# Side-chain swaps in a minibinder against a CinA family protein

The starting design was an 84-residue minibinder modelled against a CinA family protein from an Actinomycetota bacterium. Its second helix lay across a helical face of the target, while its second strand paired with a target strand. All structures and binding effects described here were computed, and none was measured in an experiment.

Target sequence: MSASARLASELLELLASRGETISTAESVTGGGLASAITDVAGSSKIFAGSLVTYSDLSKVHLLGIEPDLIAKFGVVSSEVAIAMAEGAKSRLGTTWSISTTGIAGPGSFAGVPAGRVWLAVVGPISRIEKLELGDLGREQVRDGAVIGALALITRILRERSASKGLES

Starting binder sequence: DNSIEIIVPADADDETLEAILEALKKREDLDPNILKLFELLIKAIRKSKKDGKIVKIKVEDMDTGKSYTLTMKREGNTVRVIIQ

The two are predicted to dock like this:
Amino acid sequence: MSASARLASELLELLASRGETISTAESVTGGGLASAITDVAGSSKIFAGSLVTYSDLSKVHLLGIEPDLIAKFGVVSSEVAIAMAEGAKSRLGTTWSISTTGIAGPGSFAGVPAGRVWLAVVGPISRIEKLELGDLGREQVRDGAVIGALALITRILRERSASKGLES
Amino acid sequence: DNSIEIIVPADADDETLEAILEALKKREDLDPNILKLFELLIKAIRKSKKDGKIVKIKVEDMDTGKSYTLTMKREGNTVRVIIQ
């Protein structure tokens, strides 16, 4: 079983046990994060959907991101990653949302090297991570971003479960 | 000094990688979810035929300041992995 399949199964268990839901806003991963989540039978209990906003314009129109934010910080930034996750959470009405934006390659884009990915989780707890995956190849960068996103949200949820004293 | 160094066969199967990951999860000084990027890196190294290739991944949690670097180097039929 792949790392993404294991993480997605854990995500389902953690969210379902809490009665919580998640949505995603994807750029660099192109729908792969949603695909990994929906590969798990029963994921509809917790997964509301994804907004795949691959262009700047789609980030504005689908997620409601201000064009000035994109102009100021660029799409591969913590600021846009946060706004993407907030937009998806608002549009889909979920407890949590997670976003992915970055450069898969080959080569750099707009001065940003291949393998740089920003991840943002928004919800009861908000977190931002930056991945520097390097020159792994386009497929490998996208897969690493999916794994990184699932790892981030499951870590946050496990920390909350430990503090609540949930049964093993 | 908190670095972890492991040596794995470059052609390790998924069962072997899972056993390595489970052993690493017992370490209290590592974020278990970061270790799951390990499988991705090993597969990337497996596809390379160039000895001495170095692959690096860095993960930074901007809210907590936690940071991990995974460095992998193919050495013939083995891969050296350093987690820092």
């Amino acid at each position: 079983m792949s790392a993404s399949a294991r993480l997605a199964s854990e995500l389902l268990e953690l969210l379902a046990s809490r009665g919580e839901t998640i949505s995603t806003a994807e750029s660099v991963t192109g729908g792969g994060l949603a695909s990994a989540i929906t590969d798990v039978a029963g994921s509809s209990k917790i997964f509301a959907g994804s907004l795949v906003t691959y262009s700047d314009l789609s980030k504005v129109h689908l997620l409601g991101i201000e064009p000035d934010l994109i102009a100021k910080f660029g799409v591969v930034s913590s600021e846009v990653a946060i706004a993407m996750a907030e937009g998806a959470k608002s549009r889909l009405g979920t407890t949590w949302s997670i976003s992915t934006t970055g450069i898969a390659g080959p080569g750099s884009f707009a001065g940003v090297p291949a393998g740089r990915v920003w991840l943002a989780v928004v919800g009861p707890i908000s977190r931002i991570e930056k991945l520097e995956l390097g020159d792994l190849g386009r497929e490998q960068v996208r897969d690493g971003a999916v794994i990184g996103a699932l790892a981030l949200i499951t870590r946050i949820l496990r920390e909350r479960s430990a503090s609540k004293g949930l049964e093993s | 000094d908190n670095s972890i160094e492991i040596i794995v066969p470059a052609d390790a199967d998924d069962e072997t990688l899972e056993a390595i990951l489970e052993a690493l999860k017992k370490r209290e000084d590592l974020d278990p979810n970061i270790l799951k990027l390990f499988e991705l890196l090993i597969k990337a190294i497996r596809k390379s035929k160039k000895d001495g290739k170095i692959v690096k991944i860095k993960v930074e949690d901007m809210d907590t300041g936690k940071s991990y670097t995974l460095t992998m180097k193919r050495e013939g039929n083995t891969v050296r992995v350093i987690i820092q």

Along the binder helix, N33 met target A151 and R158, K36 lay against target L7, and E39 reached target A3 and R6. Binder L37 and L40 rested on the target helix bearing Q140, D143, G144 and I147. Along the strand, binder K58 and E60 made backbone hydrogen bonds with target E132 and K130, while binder V55, I57 and V59 covered target L136, L133 and L131. In the following loop, binder M62 and D63 met target W118, R127 and I128.

Each mutant was built on the best design so far, the incumbent, and compared with it.

## The helix face and the paired strand

The first mutant carried L to P at position 40, where the leucine had touched target Q140 and D143. Introduced into the incumbent, the swap was predicted to impair binding. No reliable bound arrangement emerged. Proline lacks a backbone amide hydrogen and probably distorted the helix that faced the target.

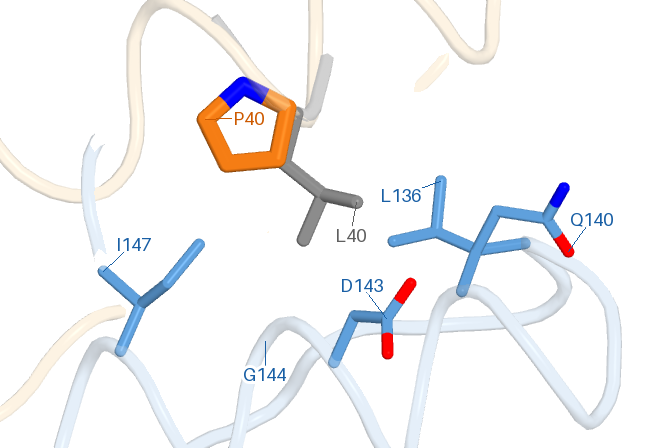
L to P at position 40, overlaid on the earlier pose, with the old side chain gray, the new one orange and target L136, Q140, D143, G144 and I147 blue. Here and below, any dashes link polar atoms that lie close in one sampled model; the text goes by what most predictions agree on, which may be fewer bonds.

The next combined E to M at position 18 with E to Q at position 60. Binder E18 had grazed target R6, and E60 had held target K130 through a salt bridge as well as its backbone. This mutant's predicted affinity sank below the incumbent's. Its placement was uncertain, and although losing negative charge near basic target residues may have mattered, neither swap could be singled out.

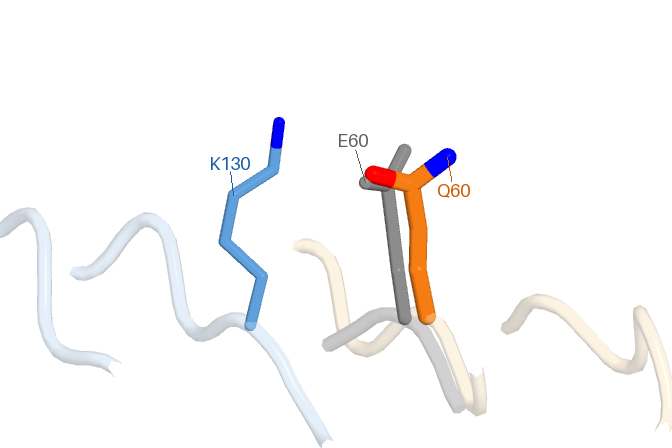
E to Q at position 60, beside target K130.

N to W at position 33 came with L to V at position 40. The asparagine had touched target A151 and hydrogen-bonded to R158, and the leucine had met target Q140 and D143. With these swaps, the binder ended up binding worse in the model. No dependable pose was found. Tryptophan may have been too bulky, or valine too short and too poor a helix former.

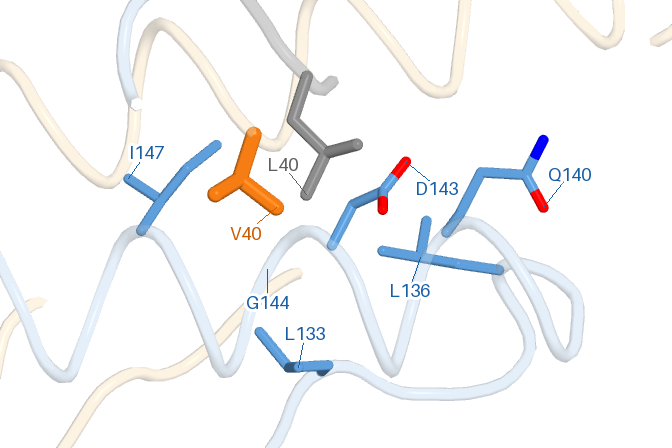
L to V at position 40, overlaid on the earlier pose near target Q140, D143, G144 and I147.

Another mutant joined D to E at position 31 with E to W at position 39. Binder D31 had formed a salt bridge with target R155, while E39 had paired with target R6 and hydrogen-bonded to the backbone of A3. The swaps were predicted to render the binder less potent than the incumbent. The complex was poorly defined. Tryptophan could not have kept the charge pair with target R6, though the longer side chain at position 31 may also have contributed.

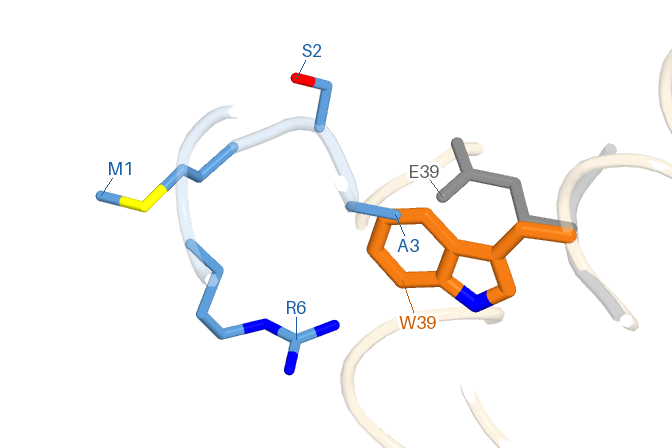
E to W at position 39, with target M1, S2, A3 and R6.

On the strand, K to E at position 56 accompanied I to T at position 57. The lysine had only brushed target E132, L133 and G134, whereas the isoleucine had sat against target L133. Versus the incumbent, the mutant was computed to bind worse. It could not be placed with confidence. Repulsion from target E132 and poorer nonpolar cover for L133 were both plausible causes.

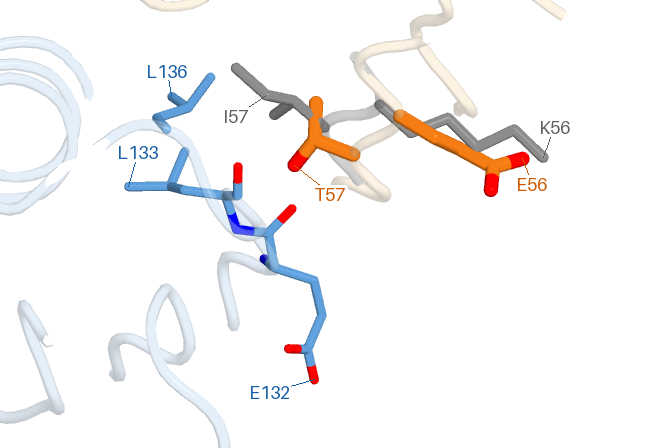
K to E at position 56 and I to T at position 57, overlaid on the earlier pose near target E132, L133 and L136.

L to S at position 37 was paired with V to I at position 59. The leucine had covered target G144 and I147, and the valine target L131. Carrying both swaps, the binder was expected to bind worse than the incumbent. No trustworthy contacts could be read. Serine, which gave up nonpolar surface, was the more drastic change, but its effect was not isolated.

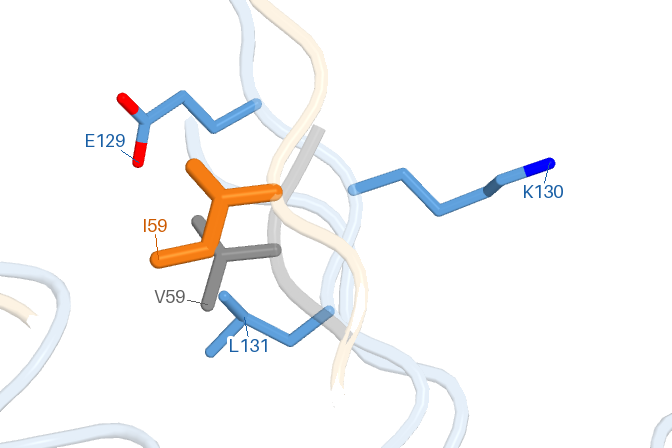
V to I at position 59, with target E129, K130 and L131.

Next came A to N at position 44 and E to N at position 60. The alanine had scarcely reached target L136 and Q140, and the glutamate had paired with target K130. Placed in the incumbent, the swaps weakened predicted binding. The bound geometry was unresolved. Asparagine is a poor former of both helices and strands, so either site might have suffered.

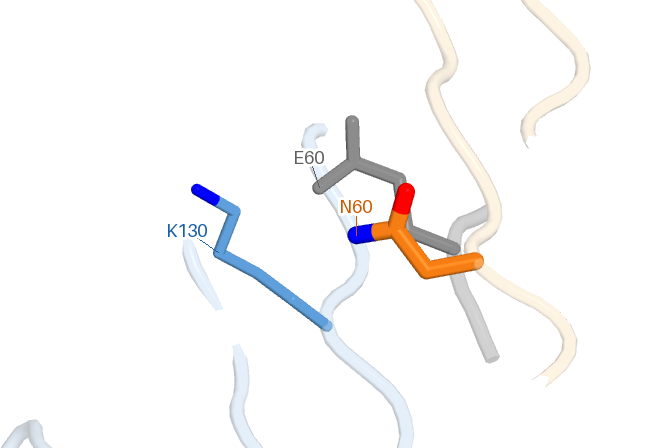
E to N at position 60, beside target K130.

## The binder helices and the target's helical face

E to R at position 18 reversed the charge of a first-helix residue that had lightly touched target R6. The mutant's computed affinity stayed roughly level, and the starting design remained the incumbent. The arginine sat near the like charge of target R6, and binder L40 lost contact with target D143. Position 18 was probably too peripheral for its charge to matter much.

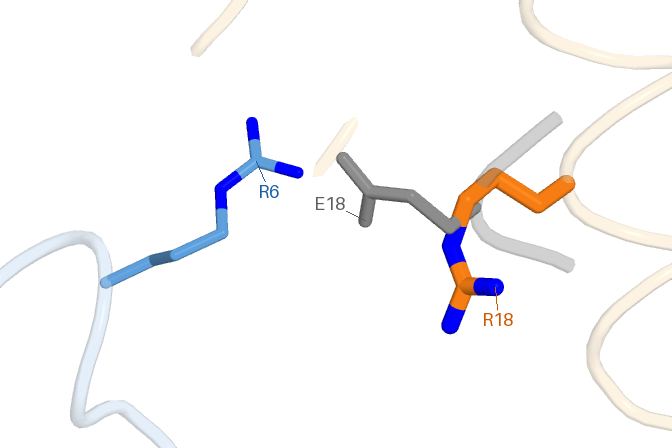
E to R at position 18, beside target R6.

L to Y at position 40 replaced the leucine lying on target Q140 and D143. The binder ended up with far better predicted binding, and this mutant became the incumbent. The tyrosine hydrogen-bonded to target D143 and lay against both D143 and I147. Elsewhere, binder D31 gained a salt bridge with target R158, binder N33 reached target L7, and binder E60 lost its salt bridge with target K130. The ring likely covered the target helix more fully than leucine had.

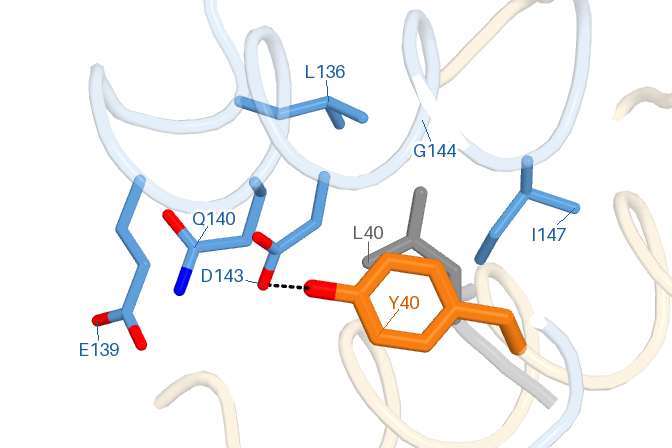
L to Y at position 40, with target L136, E139, Q140, D143, G144 and I147.

L to Y at position 37 was then combined with A to V at position 44. The leucine had contacted target G144 and I147, and the alanine had just skimmed target Q140. The pair was predicted to make the binder more potent, and both swaps were carried forward. Binder Y37 lay on target I147 and G148, and V44 on target L136 and Q140. Binder K36 gained target A151, binder N33 traded target L7 and A151 for R155, and the bridge from binder D31 to target R158 disappeared. Glycines leave shallow hollows on a helix, which may have suited the ring, while valine may have closed a gap; the credit could not be divided.

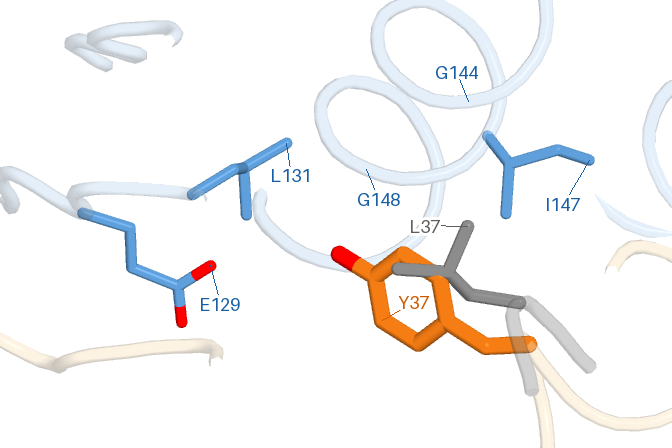
L to Y at position 37, with target E129, L131, G144, I147 and G148.

## The strand and its adjoining loop

D to L at position 63 replaced an aspartate that had touched target R127 and hydrogen-bonded to the backbone of I128. Versus the incumbent, the mutant bound about equally well in the model and was not retained. Leucine kept the contact with target R127 but not the hydrogen bond, suggesting that the bond added little or that nonpolar contact compensated.

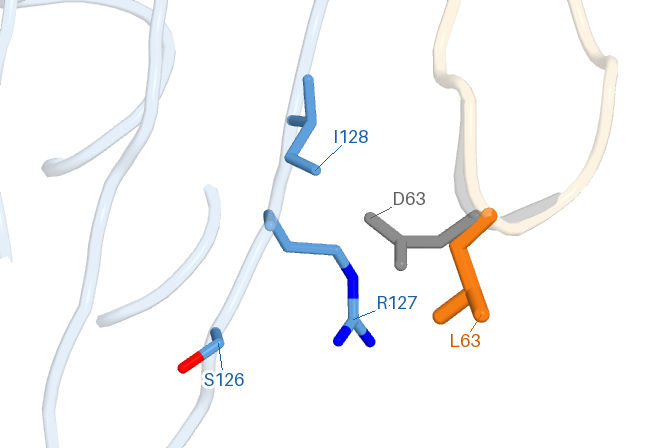
D to L at position 63, with target S126, R127 and I128.

E to H at position 60 came with M to W at position 62. The glutamate had shared a backbone hydrogen bond with target K130, and the methionine had done so with target I128 while touching W118, I128 and E129. Carrying these swaps, the binder was predicted to bind worse than the incumbent. The backbone bonds survived, and tryptophan still met target W118 and I128, though no longer E129. Binder Y40 also lost contact with target Q140. These small shifts did not clearly explain the decline.

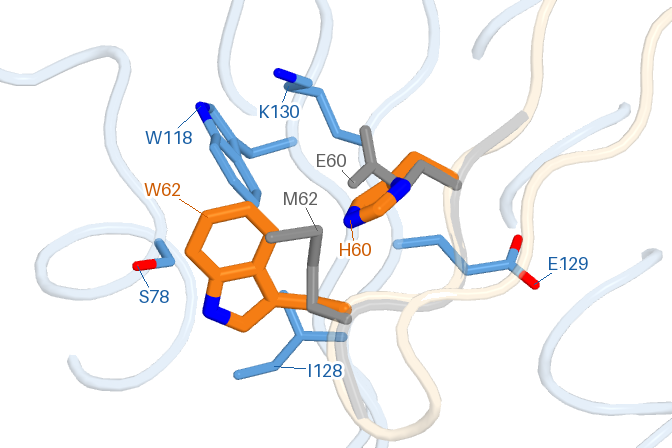
M to W at position 62 and E to H at position 60, with target W118, I128, E129 and K130.

I to H at position 57 altered the residue resting on target L133. Made in the incumbent, the swap was predicted to impair binding severely. No credible pose remained. A polar ring was probably a poor partner for the target leucine, a reading that also fitted the earlier mutant with threonine here.

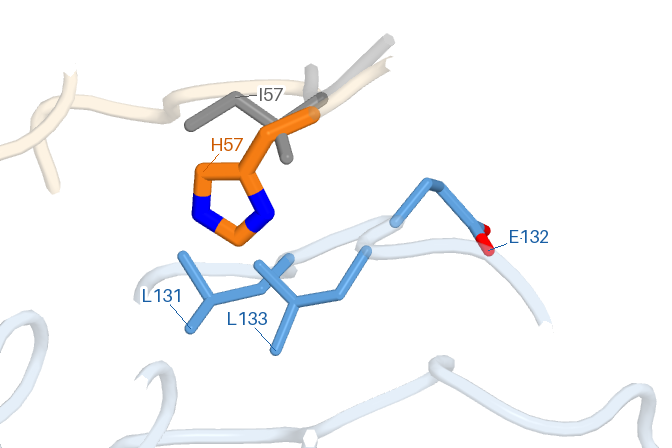
I to H at position 57, overlaid on the earlier pose near target L131, E132 and L133.

## The middle of the helix and the end of the strand

K to Y at position 36 was combined with Y to F at position 40. In the incumbent, the lysine had touched target L7 and A151, hydrogen-bonding to T154 and the A151 backbone. The tyrosine had lain on target Q140, D143 and G144, with its hydrogen bond now directed to the Q140 backbone. The mutant's predicted affinity rose, making it the new incumbent. Binder Y36 rested on target L7, and F40 spanned target L136, Q140, D143, G144 and I147. The old hydrogen bonds were gone, binder Y37 lost target I147, and binder V44 lost target L136. Broader nonpolar contact may have outweighed these losses, although neither swap was tested alone.

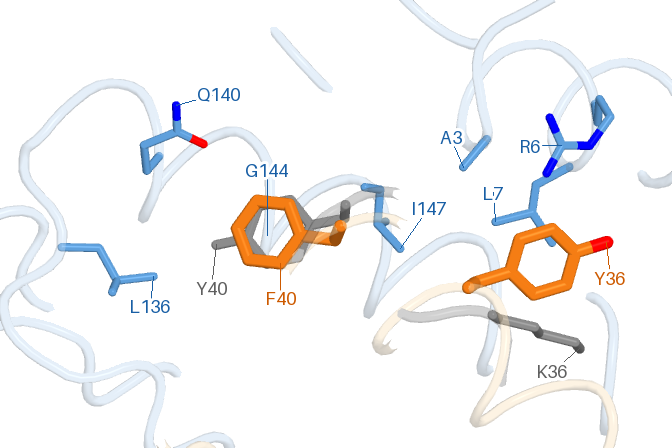
Y to F at position 40 and K to Y at position 36, with target L7, L136, Q140, G144 and I147.

M to E at position 62 changed the loop residue that had lain against target W118 and I128. The binder ended up binding about as well as before in the prediction, and methionine stayed. Glutamate kept those contacts and the backbone bond to target I128. Binder E60 regained its salt bridge with target K130 but also approached the like charge of E132. The backbone bond and a flexible side chain may have been sufficient at position 62.

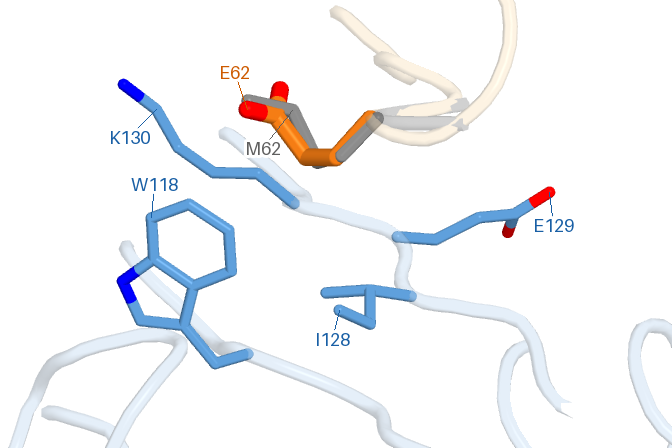
M to E at position 62, with target W118, I128, E129 and K130.

Y to E at position 36 accompanied E to I at position 60. The tyrosine had touched target L7, and the glutamate had paired with the backbone of target K130. The swaps were expected to leave the binder about equally potent and were not adopted. Binder E36 met target L7 and A151 and formed a salt bridge with R158. Binder I60 kept the backbone bond and leaned on target K130, while binder Y37 regained target I147. Both sites may have been tolerant, or a gain may have masked a loss.

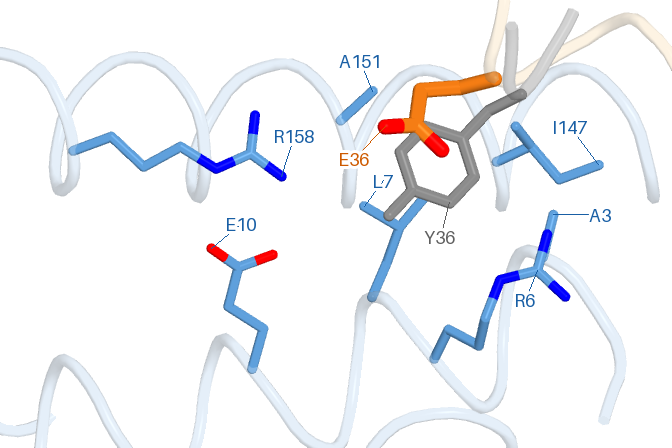
Y to E at position 36, with target L7, A151 and R158.

L to G at position 41 removed a helix side chain that had made no consistent contact with the target. Versus the incumbent, the mutant was computed to bind better, and it took over. Glycine made no steady contact either, but binder K47 gained a salt bridge with target E139, and binder V55 lost target L136. The helix may have settled differently, though the contacts did not establish a cause.

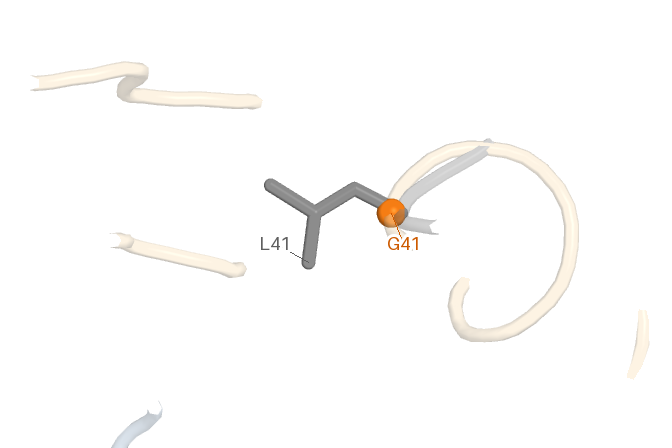
L to G at position 41, with no target residue near enough to be drawn.

Y to M at position 36 was paired with V to N at position 44. The tyrosine had touched target A3 and L7, and the valine target Q140. Carrying the pair, the binder was predicted to bind worse than the incumbent. Methionine lay on target A151 instead, while asparagine stayed against target Q140. Binder N33 exchanged its contacts with target A151 for a hydrogen bond to R155, and binder Y37 lost target L131. A new salt bridge from binder E18 to target R6 and a contact from binder K47 to target Q140 apparently did not compensate. Uncovering target L7 or placing asparagine in the helix could each have been responsible.

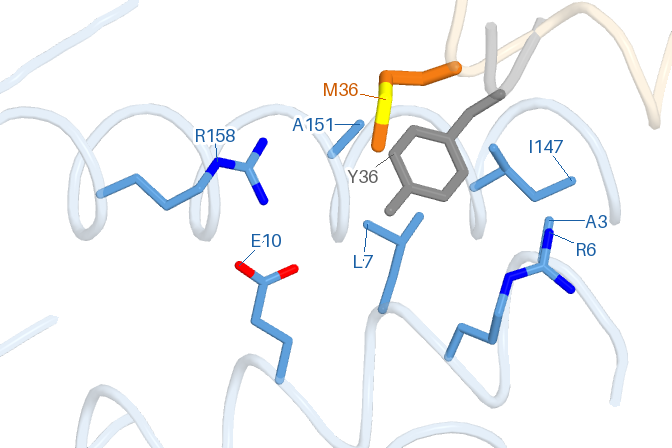
Y to M at position 36, with target A3, L7, I147 and A151.

## The interface as a whole

The best design carried K to Y at position 36, L to Y at position 37, L to F at position 40, L to G at position 41 and A to V at position 44. It was predicted to bind far better than the starting design, with a confidently modelled interface.

Final binder sequence: DNSIEIIVPADADDETLEAILEALKKREDLDPNILYYFEFGIKVIRKSKKDGKIVKIKVEDMDTGKSYTLTMKREGNTVRVIIQ

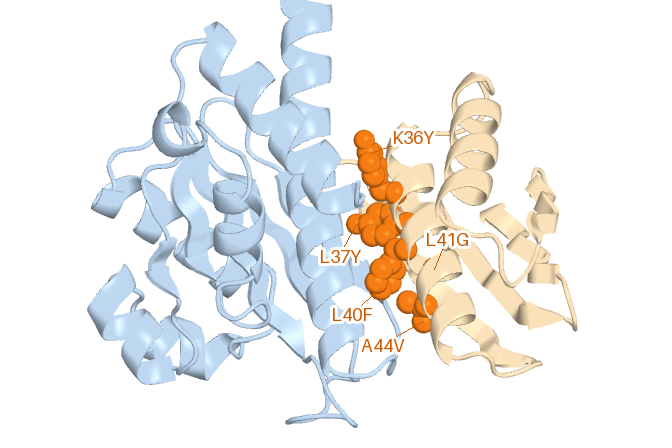
The final complex, with the target pale blue, the binder pale orange and the side chains that differ from the start shown as orange spheres.

The predictions favored a binder helix presenting aromatic side chains to the target surface around G144, I147 and G148. The clearest case was position 40, where tyrosine alone gave a large predicted gain and phenylalanine served without a hydrogen bond. Binder Y36, Y37 and V44 were supported only as members of paired swaps, and the residues tolerated at position 36 all kept contact with target L7. Glycine was favored over leucine at position 41 for unclear reasons. Around this patch, binder N33 met target A151 and R155, while binder E39 and K47 paired with target R6 and E139.

On the strand and loop, the predictions favored keeping the backbone pairing of binder positions 58, 60 and 62 with target E132, K130 and I128, along with nonpolar side chains at positions 57 and 59 against target L133 and L131. Binder positions 18, 60, 62 and 63 accepted some swaps without benefit. The predictions argued most directly against histidine at position 57 and proline at position 40. Less certainly, because the evidence came from paired swaps, they disfavored small polar residues at positions 37, 44 and 57, valine at position 40, and tryptophan at positions 33, 39 and 62.